The target was a two-component response regulator from Rhodobacterales, a member of the protein family that relays signals from bacterial sensor kinases.

Target sequence: MLQETTLKSSMTENGSLSGTVVIVEDDRVIAEDLRSMCEEAGMRVLELIGRPHKAAERIAALSPSHVLMDIQLGGREDGVDIALNVRRTDARAKVIFVTASADERNMARIMKNGPLPVLVKPISEGQLRAALAG

The starting design was a helical minibinder of 73 residues: PTEREKAEELARVVEALMEKYKDDEGIYSWLVVMLQYIIDGKVEIAVFQGKYLAPHLKPESRARLEAALRLFD

Folding the sequences together gives this model.
């Protein structure tokens, strides 16, 4: 019974989470699905950002508690680069990476800058909730 | 051991490490996600993630995690 093991709790009494989220994802269908799951978990989604241009500045201005960051945003710039810029300006935002597939290079870059959680698409509600709560 | 037995062993190790690292937000978060993947029957993802986490653990914890991960080699 893995749910009976002690998990560090950050949930409200009704199992709802709290906090604010910015979602960085260039696929609008995936972004809306992520938004829906975050809202069902109790989070407030501040913005969906579809392009990497100035994403770090926008995130800093919104000052969310969490960022869901797609690693692959099209082109040369990726979500790990954006996350590094966000962490330099607001170290308190918890970044959770989302990816269609994990590859060795991206994992190495993520781990070099601290262990940040990574979710692999397709993402279930349970997986997202675990990453938001942890 | 069966695939189920290997997954259960990895889960036990992950749970023990969650308690040990409960005050290390980054490591704890990584472990929580690994456990959820095991619960969901997607242990291959947890194994992949664990390989990248292990070098960040204290030596005893690293050895314990790596031993559990090697069950899947």
């Amino acid at each position: 019974m893995l749910q009976e093991t002690t998990l560090k709790s950050s949930m409200t009494e009704n199992g709802s989470l709290s906090g604010t989220v910015v979602i960085v994802e260039d696929d609008r269908v995936i972004a809306e699905d992520l938004r829906s799951m975050c809202e069902e978990a109790g989070m407030r989604v501040l913005e969906l950002i579809g392009r990497p241009h100035k994403a770090a500045e926008r995130i800093a201005a919104l000052s969310p508690s969490h960022v869901l960051m797609d690693i692959q945003l099209g082109g040369r710039e990726d979500g790990v680069d954006i996350a590094l810029n966000v962490r330099r300006t607001d170290a308190r935002a918890k970044v959770i990476f989302v990816t269609a597939s994990a590859d060795e290079r991206n994992m190495a870059r993520i781990m070099k800058n601290g262990p940040l959680p990574v979710l692999v698409k397709p993402i279930s509600e349970g997986q997202l909730r675990a990453a938001l709560a942890g | 051991p069966t695939e189920r037995e290997k997954a259960e062993e990895l889960a036990r190790v992950v749970e023990a490490l969650m308690e040990k690292y409960k005050d290390d937000e980054g490591i704890y978060s990584w472990l929580v996600v690994m456990l959820q993947y095991i619960i969901d029957g997607k242990v291959e993802i947890a194994v992949f993630q664990g390989k990248y986490l292990a070098p960040h653990l204290k030596p005893e914890s690293r050895a314990r995690l790596e031993a559990a991960l090697r069950l899947f080699d």

The site lay in the C-terminal part of the target. A strand comprising V118, L119 and V120 was preceded by a loop containing P115 and flanked by two helices, one bearing E104, M107 and M111 and the other Q127, A130 and A131. The binder met this surface with its second and third helices.

All structures and effects described here were computed, and none was measured by experiment. Each variant was made from, and compared with, the best design up to that point, termed the baseline. Mutations were carried forward only where stated.

## Variant 1: H56Y

H56, in the binder's third helix, rested against target M111. With tyrosine in its place, predicted binding was about equivalent to that of the baseline. Y56 hydrogen-bonded to the backbone of target M111 and extended to G114 and P115, but these added contacts apparently brought little net benefit.

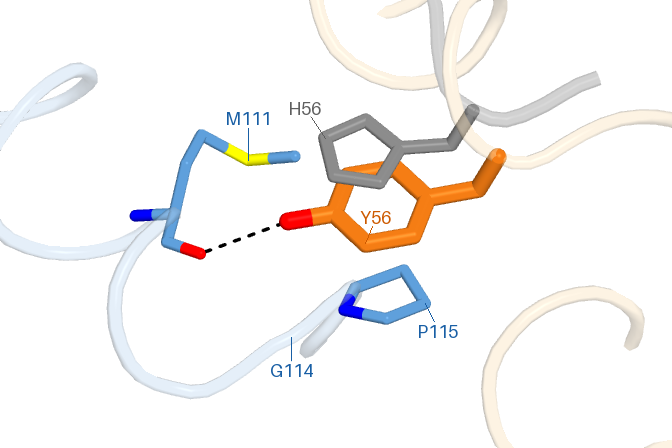
H56Y is shown with the old side chain in gray, the new one in orange, and target M111, G114 and P115 in blue. The close-ups each come from a single predicted structure, whose polar contacts are dashed; the text counts only contacts that most of the models share.

## Variant 2: Y28F and L53E

Binder Y28 lay against target G134, while L53 only grazed target M111 and P115. The combined Y28F and L53E change was predicted to hurt binding severely, and no reliable complex was obtained. A carboxylate beside nonpolar target residues may have been costly to desolvate, although its effect could not be separated from that of Y28F.

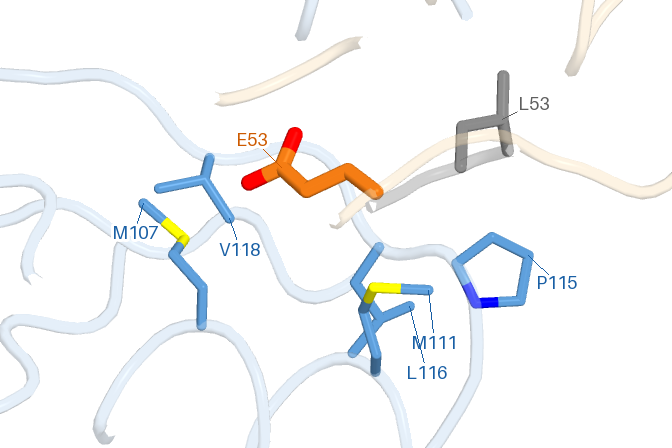
L53E is shown with target M107, M111, P115, L116 and V118.

## Variant 3: Q49M

Q49, in the binder's third helix, formed a hydrogen bond to the backbone of target V118. In the model, Q49M seemed to weaken binding greatly. The methionine made only marginal contact with target M107 and V118, and binder S29 lost its bond to target K94. The strand backbone probably required a polar partner, which a thioether could not adequately supply.

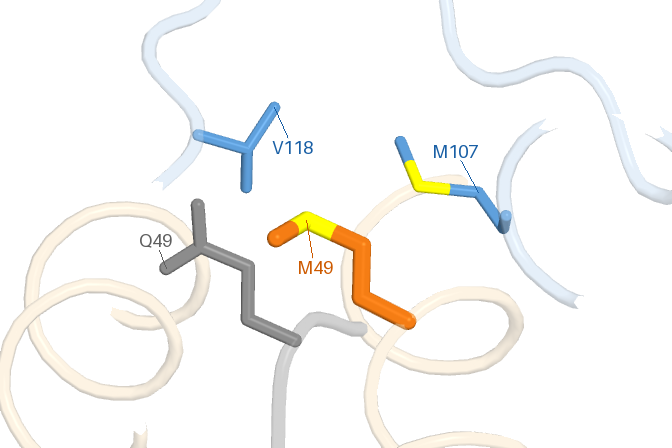
Q49M is shown beside target M107 and V118.

## Variant 4: V33Y and L53V

Binder V33 packed against target L119 and A131, whereas L53 lay at the fringe of target M111 and P115. Relative to the baseline, V33Y with L53V gave far weaker predicted binding. The binder could not be placed with confidence. Tyrosine may have been too large for the space that valine occupied, but L53V could also have contributed.

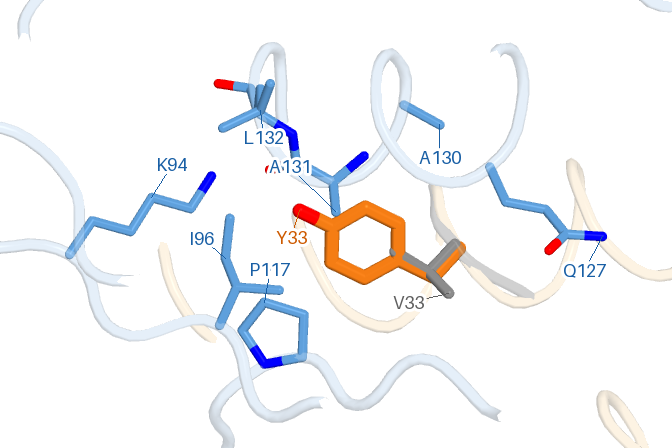
V33Y is laid onto the earlier design's pose, with target residues including P117, Q127, A130 and A131.

## Variant 5: S29A and V33I

Binder S29 touched target P117 and hydrogen-bonded to K94 and the G134 backbone, while binder V33 contacted target L119 and A131. Together, S29A and V33I were predicted to hurt binding. A29 merely rested on target G134, and I33 added target P117 to the contacts of valine. Loss of the serine hydroxyl was a plausible cause, though crowding by isoleucine was not excluded.

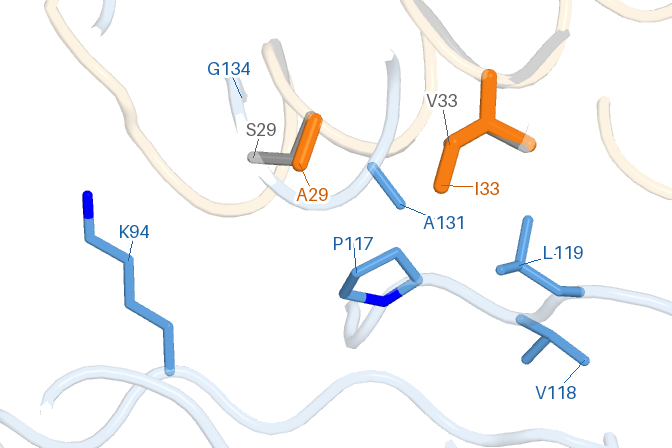
V33I and S29A are shown with target K94, P117, L119, A131 and G134.

## Variant 6: Y52F

Y52, in the binder's third helix, lay across target E104, M107 and M111. Y52F appeared to help binding in the prediction, and this variant became the baseline. F52 retained contact with target E104 and M107 and gained no new partner, so the contacts alone did not explain the improvement. The hydroxyl may have been poorly accommodated near the target methionines.

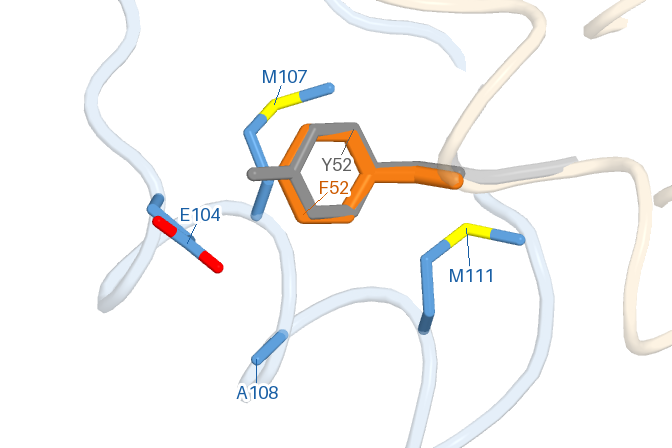
Y52F is shown against target E104, M107, A108 and M111.

## Variant 7: Q36A and F52H

Binder Q36 packed against target G126, Q127 and A130, and binder F52 against target E104 and M107. With Q36A and F52H, computed binding was much weaker than in the baseline. A36 scarcely reached the target, while H52 stayed on target M107 and hydrogen-bonded to E104. That bond apparently could not offset the reduced packing at position 36, the more polar ring at position 52, or both.

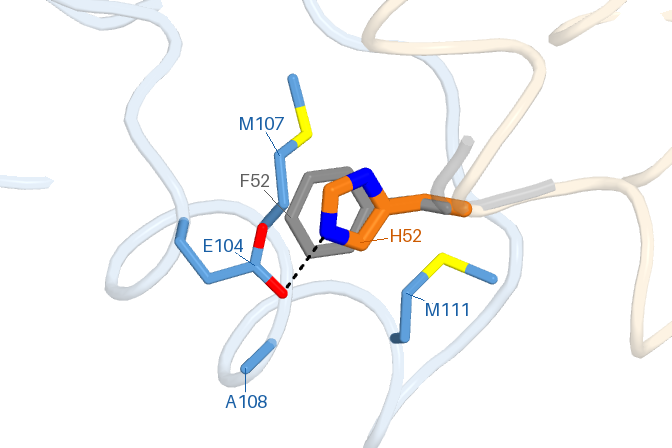
F52H is shown with target E104, M107, A108 and M111.

## Variant 8: F52I

Binder F52, which contacted target E104 and M107, was replaced by isoleucine. The change was predicted to impair binding. I52 touched target M107 and M111 but no longer E104, and binder I27 gained contact with target P115. A flat ring probably covered this target helix better than a branched aliphatic side chain.

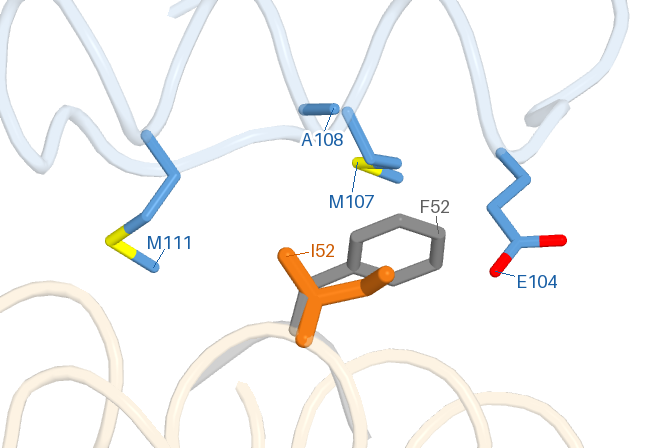
F52I is shown beside target E104, M107, A108 and M111.

## Variant 9: D40F and Q49W

Binder D40 hydrogen-bonded to target Q127, and Q49 in this baseline touched target M107 as well as bonding to the V118 backbone. D40F with Q49W seemed highly damaging to modelled binding. F40 found no stable partner, W49 spread over target A102, M107, V118 and V120, and the binder shifted, with S29 losing its original hydrogen bonds. New packing and new backbone bonds elsewhere apparently did not replace the lost polar interactions, though neither mutation could be blamed individually.

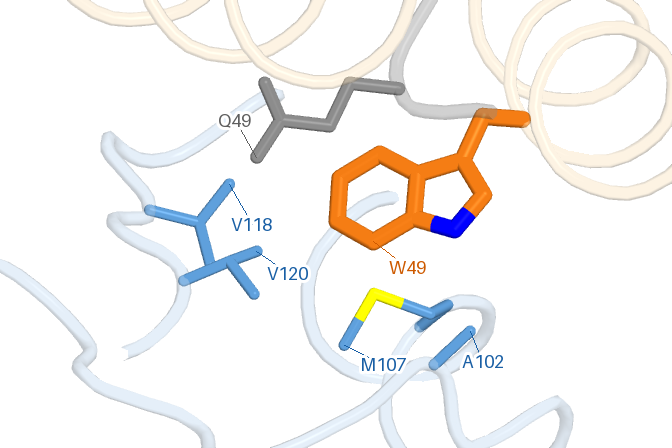
Q49W is shown with target A102, M107, V118 and V120.

## Variant 10: S29E and Q49N

Binder S29 bonded to target K94 and the G134 backbone, and binder Q49 to the target V118 backbone. Compared with the baseline, S29E with Q49N was predicted to bind far more weakly. No dependable binding geometry emerged. Both replacements were polar, suggesting that side-chain length or charge mattered at one or both positions.

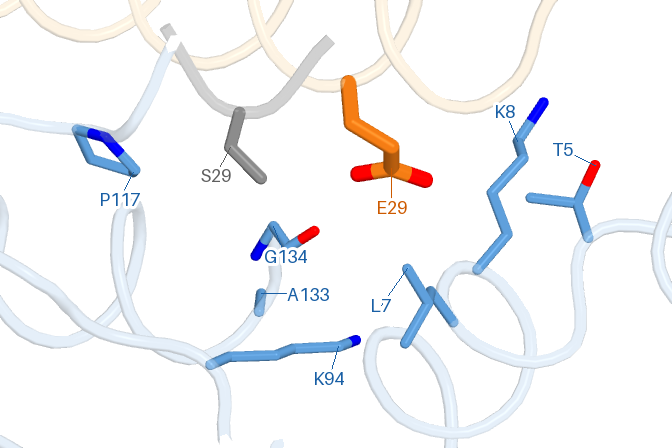
S29E is shown among target residues including K94, P117, A133 and G134.

## Variant 11: Q36G and L53F

Binder Q36 lay along target G126, Q127 and A130, while L53 now rested on target M111. The Q36G and L53F change reduced predicted binding. G36 made no persistent contact, F53 reached target M107 and P115, and binder W30 lost contact with target V118. Glycine may have cost both packing and helix stability, but the larger residue at position 53 might also have disturbed W30.

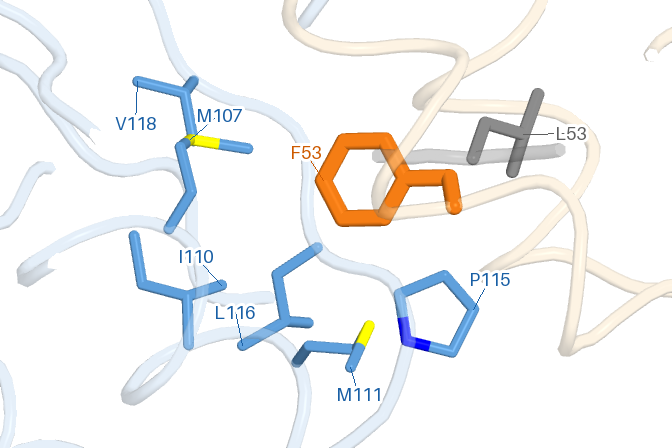
L53F is shown with target residues including M107, M111, P115 and V118.

## Variant 12: Q49S

Serine replaced binder Q49, the partner of target M107 and the V118 backbone. In the computed complex, Q49S seemed to hurt binding. S49 only brushed target M107 and formed no bond to the strand. Taken with Q49M, this suggested that the position needed both the reach and the amide of glutamine.

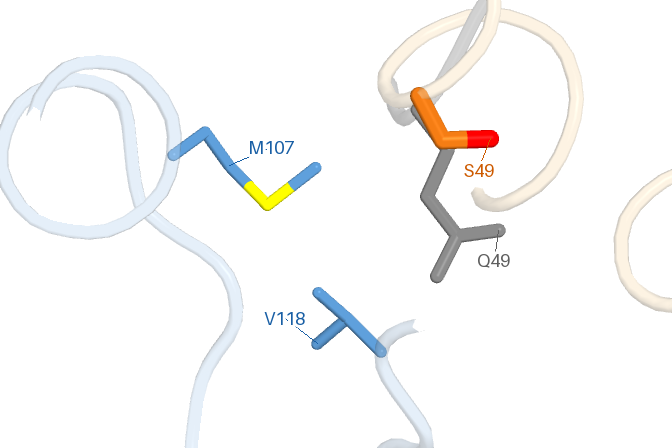
Q49S is shown beside target M107 and V118.

## Variant 13: W30M

W30, in the binder's second helix, contacted target M107, M111 and the stretch from P115 to V118. Against the baseline, W30M gave stronger predicted binding, and it was carried forward with Y52F. M30 touched only target M111, P115 and L116, but binder I27, L53 and H56 all gained contact with target P115. A flexible side chain may have allowed these neighbours to settle around the target loop.

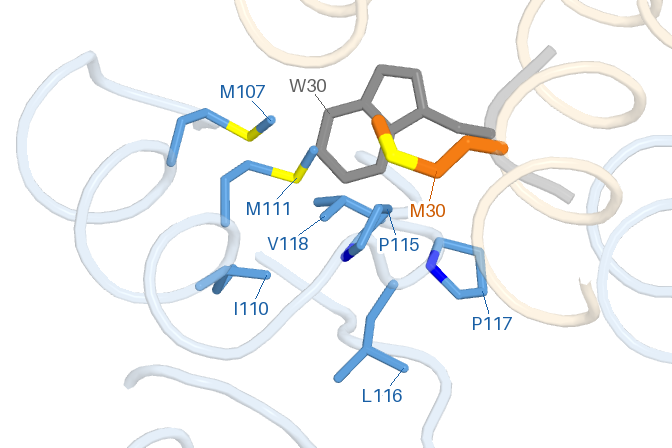
W30M is shown with target M107, I110, M111 and P115 to V118.

## Variant 14: K42Q and G50L

Neither K42, in a binder loop, nor G50, in the third helix, had a consistent target contact. The K42Q and G50L change was predicted to help binding, and both mutations entered the baseline. Q42 hydrogen-bonded to target Q127, whereas L50 still lacked a steady partner. Binder M30 lost contact with target P115 and L116, as did binder F48 with target M107. The gain could have come from the new bond, from stabilization of the helix by leucine, or from both.

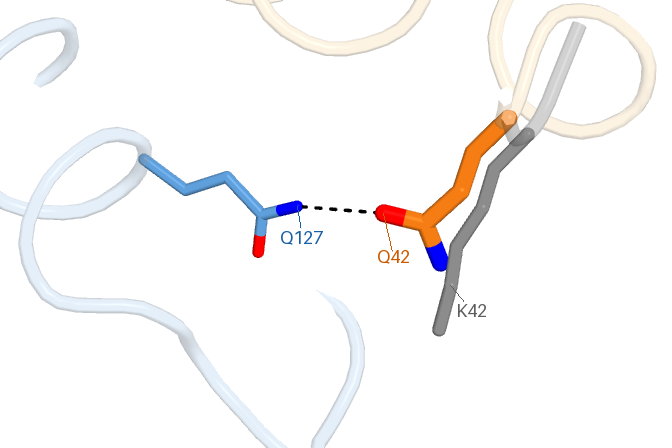
K42Q is shown with target Q127.

## Variant 15: M30F

Binder M30 now packed against target M111 alone. M30F appeared to damage modelled binding severely, and the complex could not be predicted reliably. A rigid ring may have fitted less readily than methionine. Size alone was an unlikely explanation, since the larger tryptophan had been accommodated in earlier baselines.

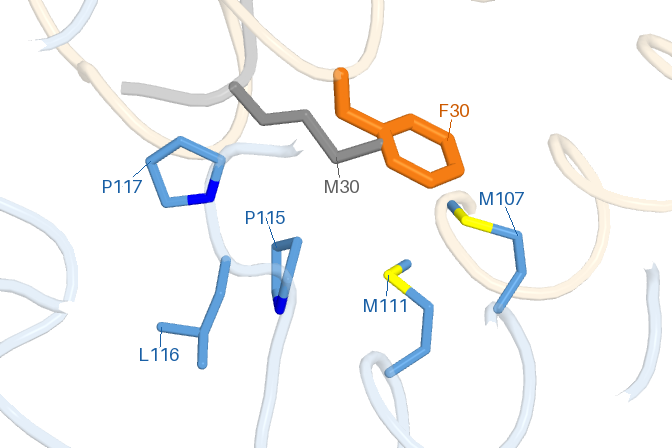
M30F is shown with target M107, M111, P115, L116 and P117.

## Variant 16: F48V

F48, in the binder's third helix, lay against target D103 and E104. F48V and the baseline were roughly equivalent in predicted binding, and phenylalanine was kept. V48 only skimmed target A102, with which binder Q49 gained contact. The ring therefore seemed to contribute little, or its loss was compensated nearby.

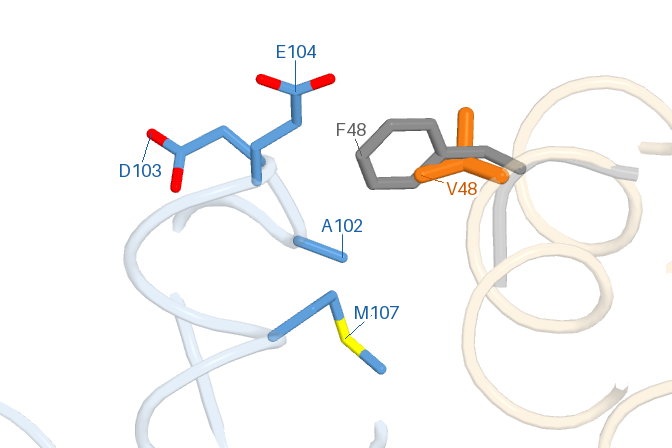
F48V is shown beside target A102, D103, E104 and M107.

## Variant 17: Y37H

Binder Y37 hydrogen-bonded to the backbone of target V120 and packed against Q127. The Y37H change was computed to hurt binding. H37 made only glancing contact with target V118, V120 and Q127, probably because histidine was too short to reach the backbone as the tyrosine hydroxyl had.

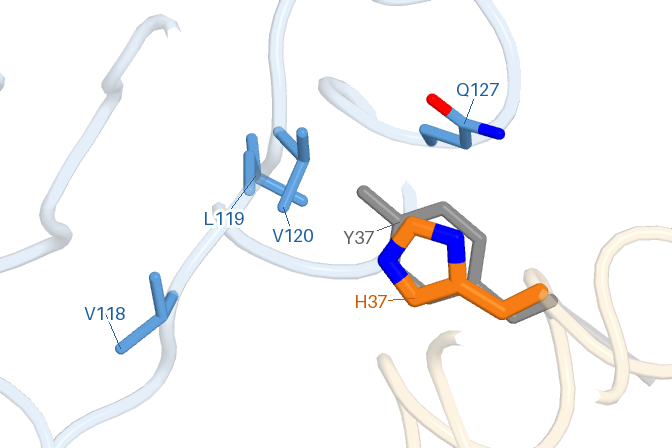
Y37H is shown with target V118, L119, V120 and Q127.

## Variant 18: I27V

I27, in the binder's second helix, rested on target P115. I27V seemed not to matter for predicted binding, and the baseline was unchanged. Valine preserved the contact, suggesting that the additional carbon of isoleucine was dispensable.

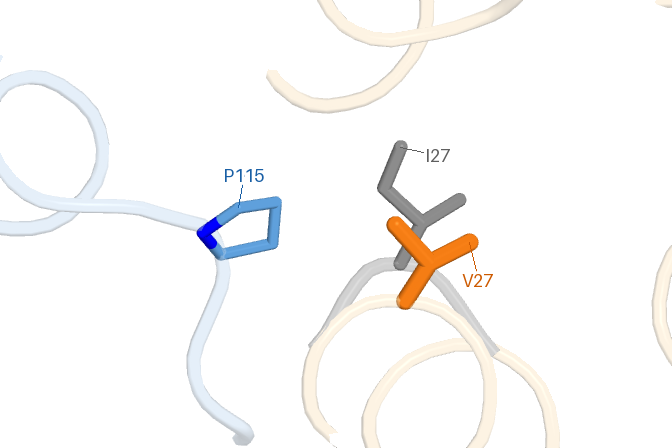
I27V is shown beside target P115.

## The resulting design

The best design was variant 14, which carried W30M, K42Q, G50L and Y52F. It was predicted to bind far better than the starting design, and its interface was modelled with confidence.

Final sequence: PTEREKAEELARVVEALMEKYKDDEGIYSMLVVMLQYIIDGQVEIAVFQLKFLAPHLKPESRARLEAALRLFD

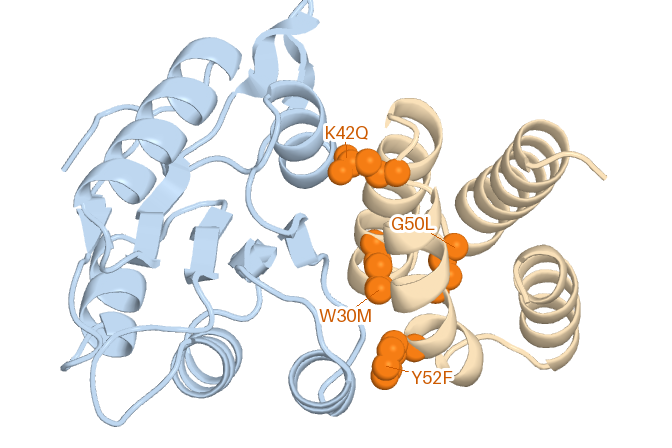
The whole final complex is shown with the target in pale blue, the binder in pale orange, and the side chains that differ from the start as orange spheres.

## Requirements of the site

The predictions favored a binder whose polar groups reached the backbone of the target strand, with glutamine at binder position 49 bonding to target V118 and tyrosine at position 37 to target V120. Around target M107 and M111, they favored nonpolar side chains of particular shape: a flexible methionine at binder position 30 and an unsubstituted phenyl ring at position 52.

Evidence from paired mutations was less direct. It supported a small hydroxyl-bearing residue at binder position 29, a compact hydrophobic residue at 33, glutamine at 36 for packing, and hydrogen-bonding partners for target Q127 at 40 and 42, the last accompanied by leucine at 50. Binder positions 27, 48 and 56 each tolerated the one substitution tried.

The predictions disfavored shortening binder residue 37 or 49, removing the amide at 49, and placing phenylalanine at 30 or isoleucine at 52. More tentatively, they argued against bulk at 33, truncation at 36 and negative charge at 29 or 53. Overall, they rewarded side chains of suitable reach and shape more consistently than they rewarded additional contact.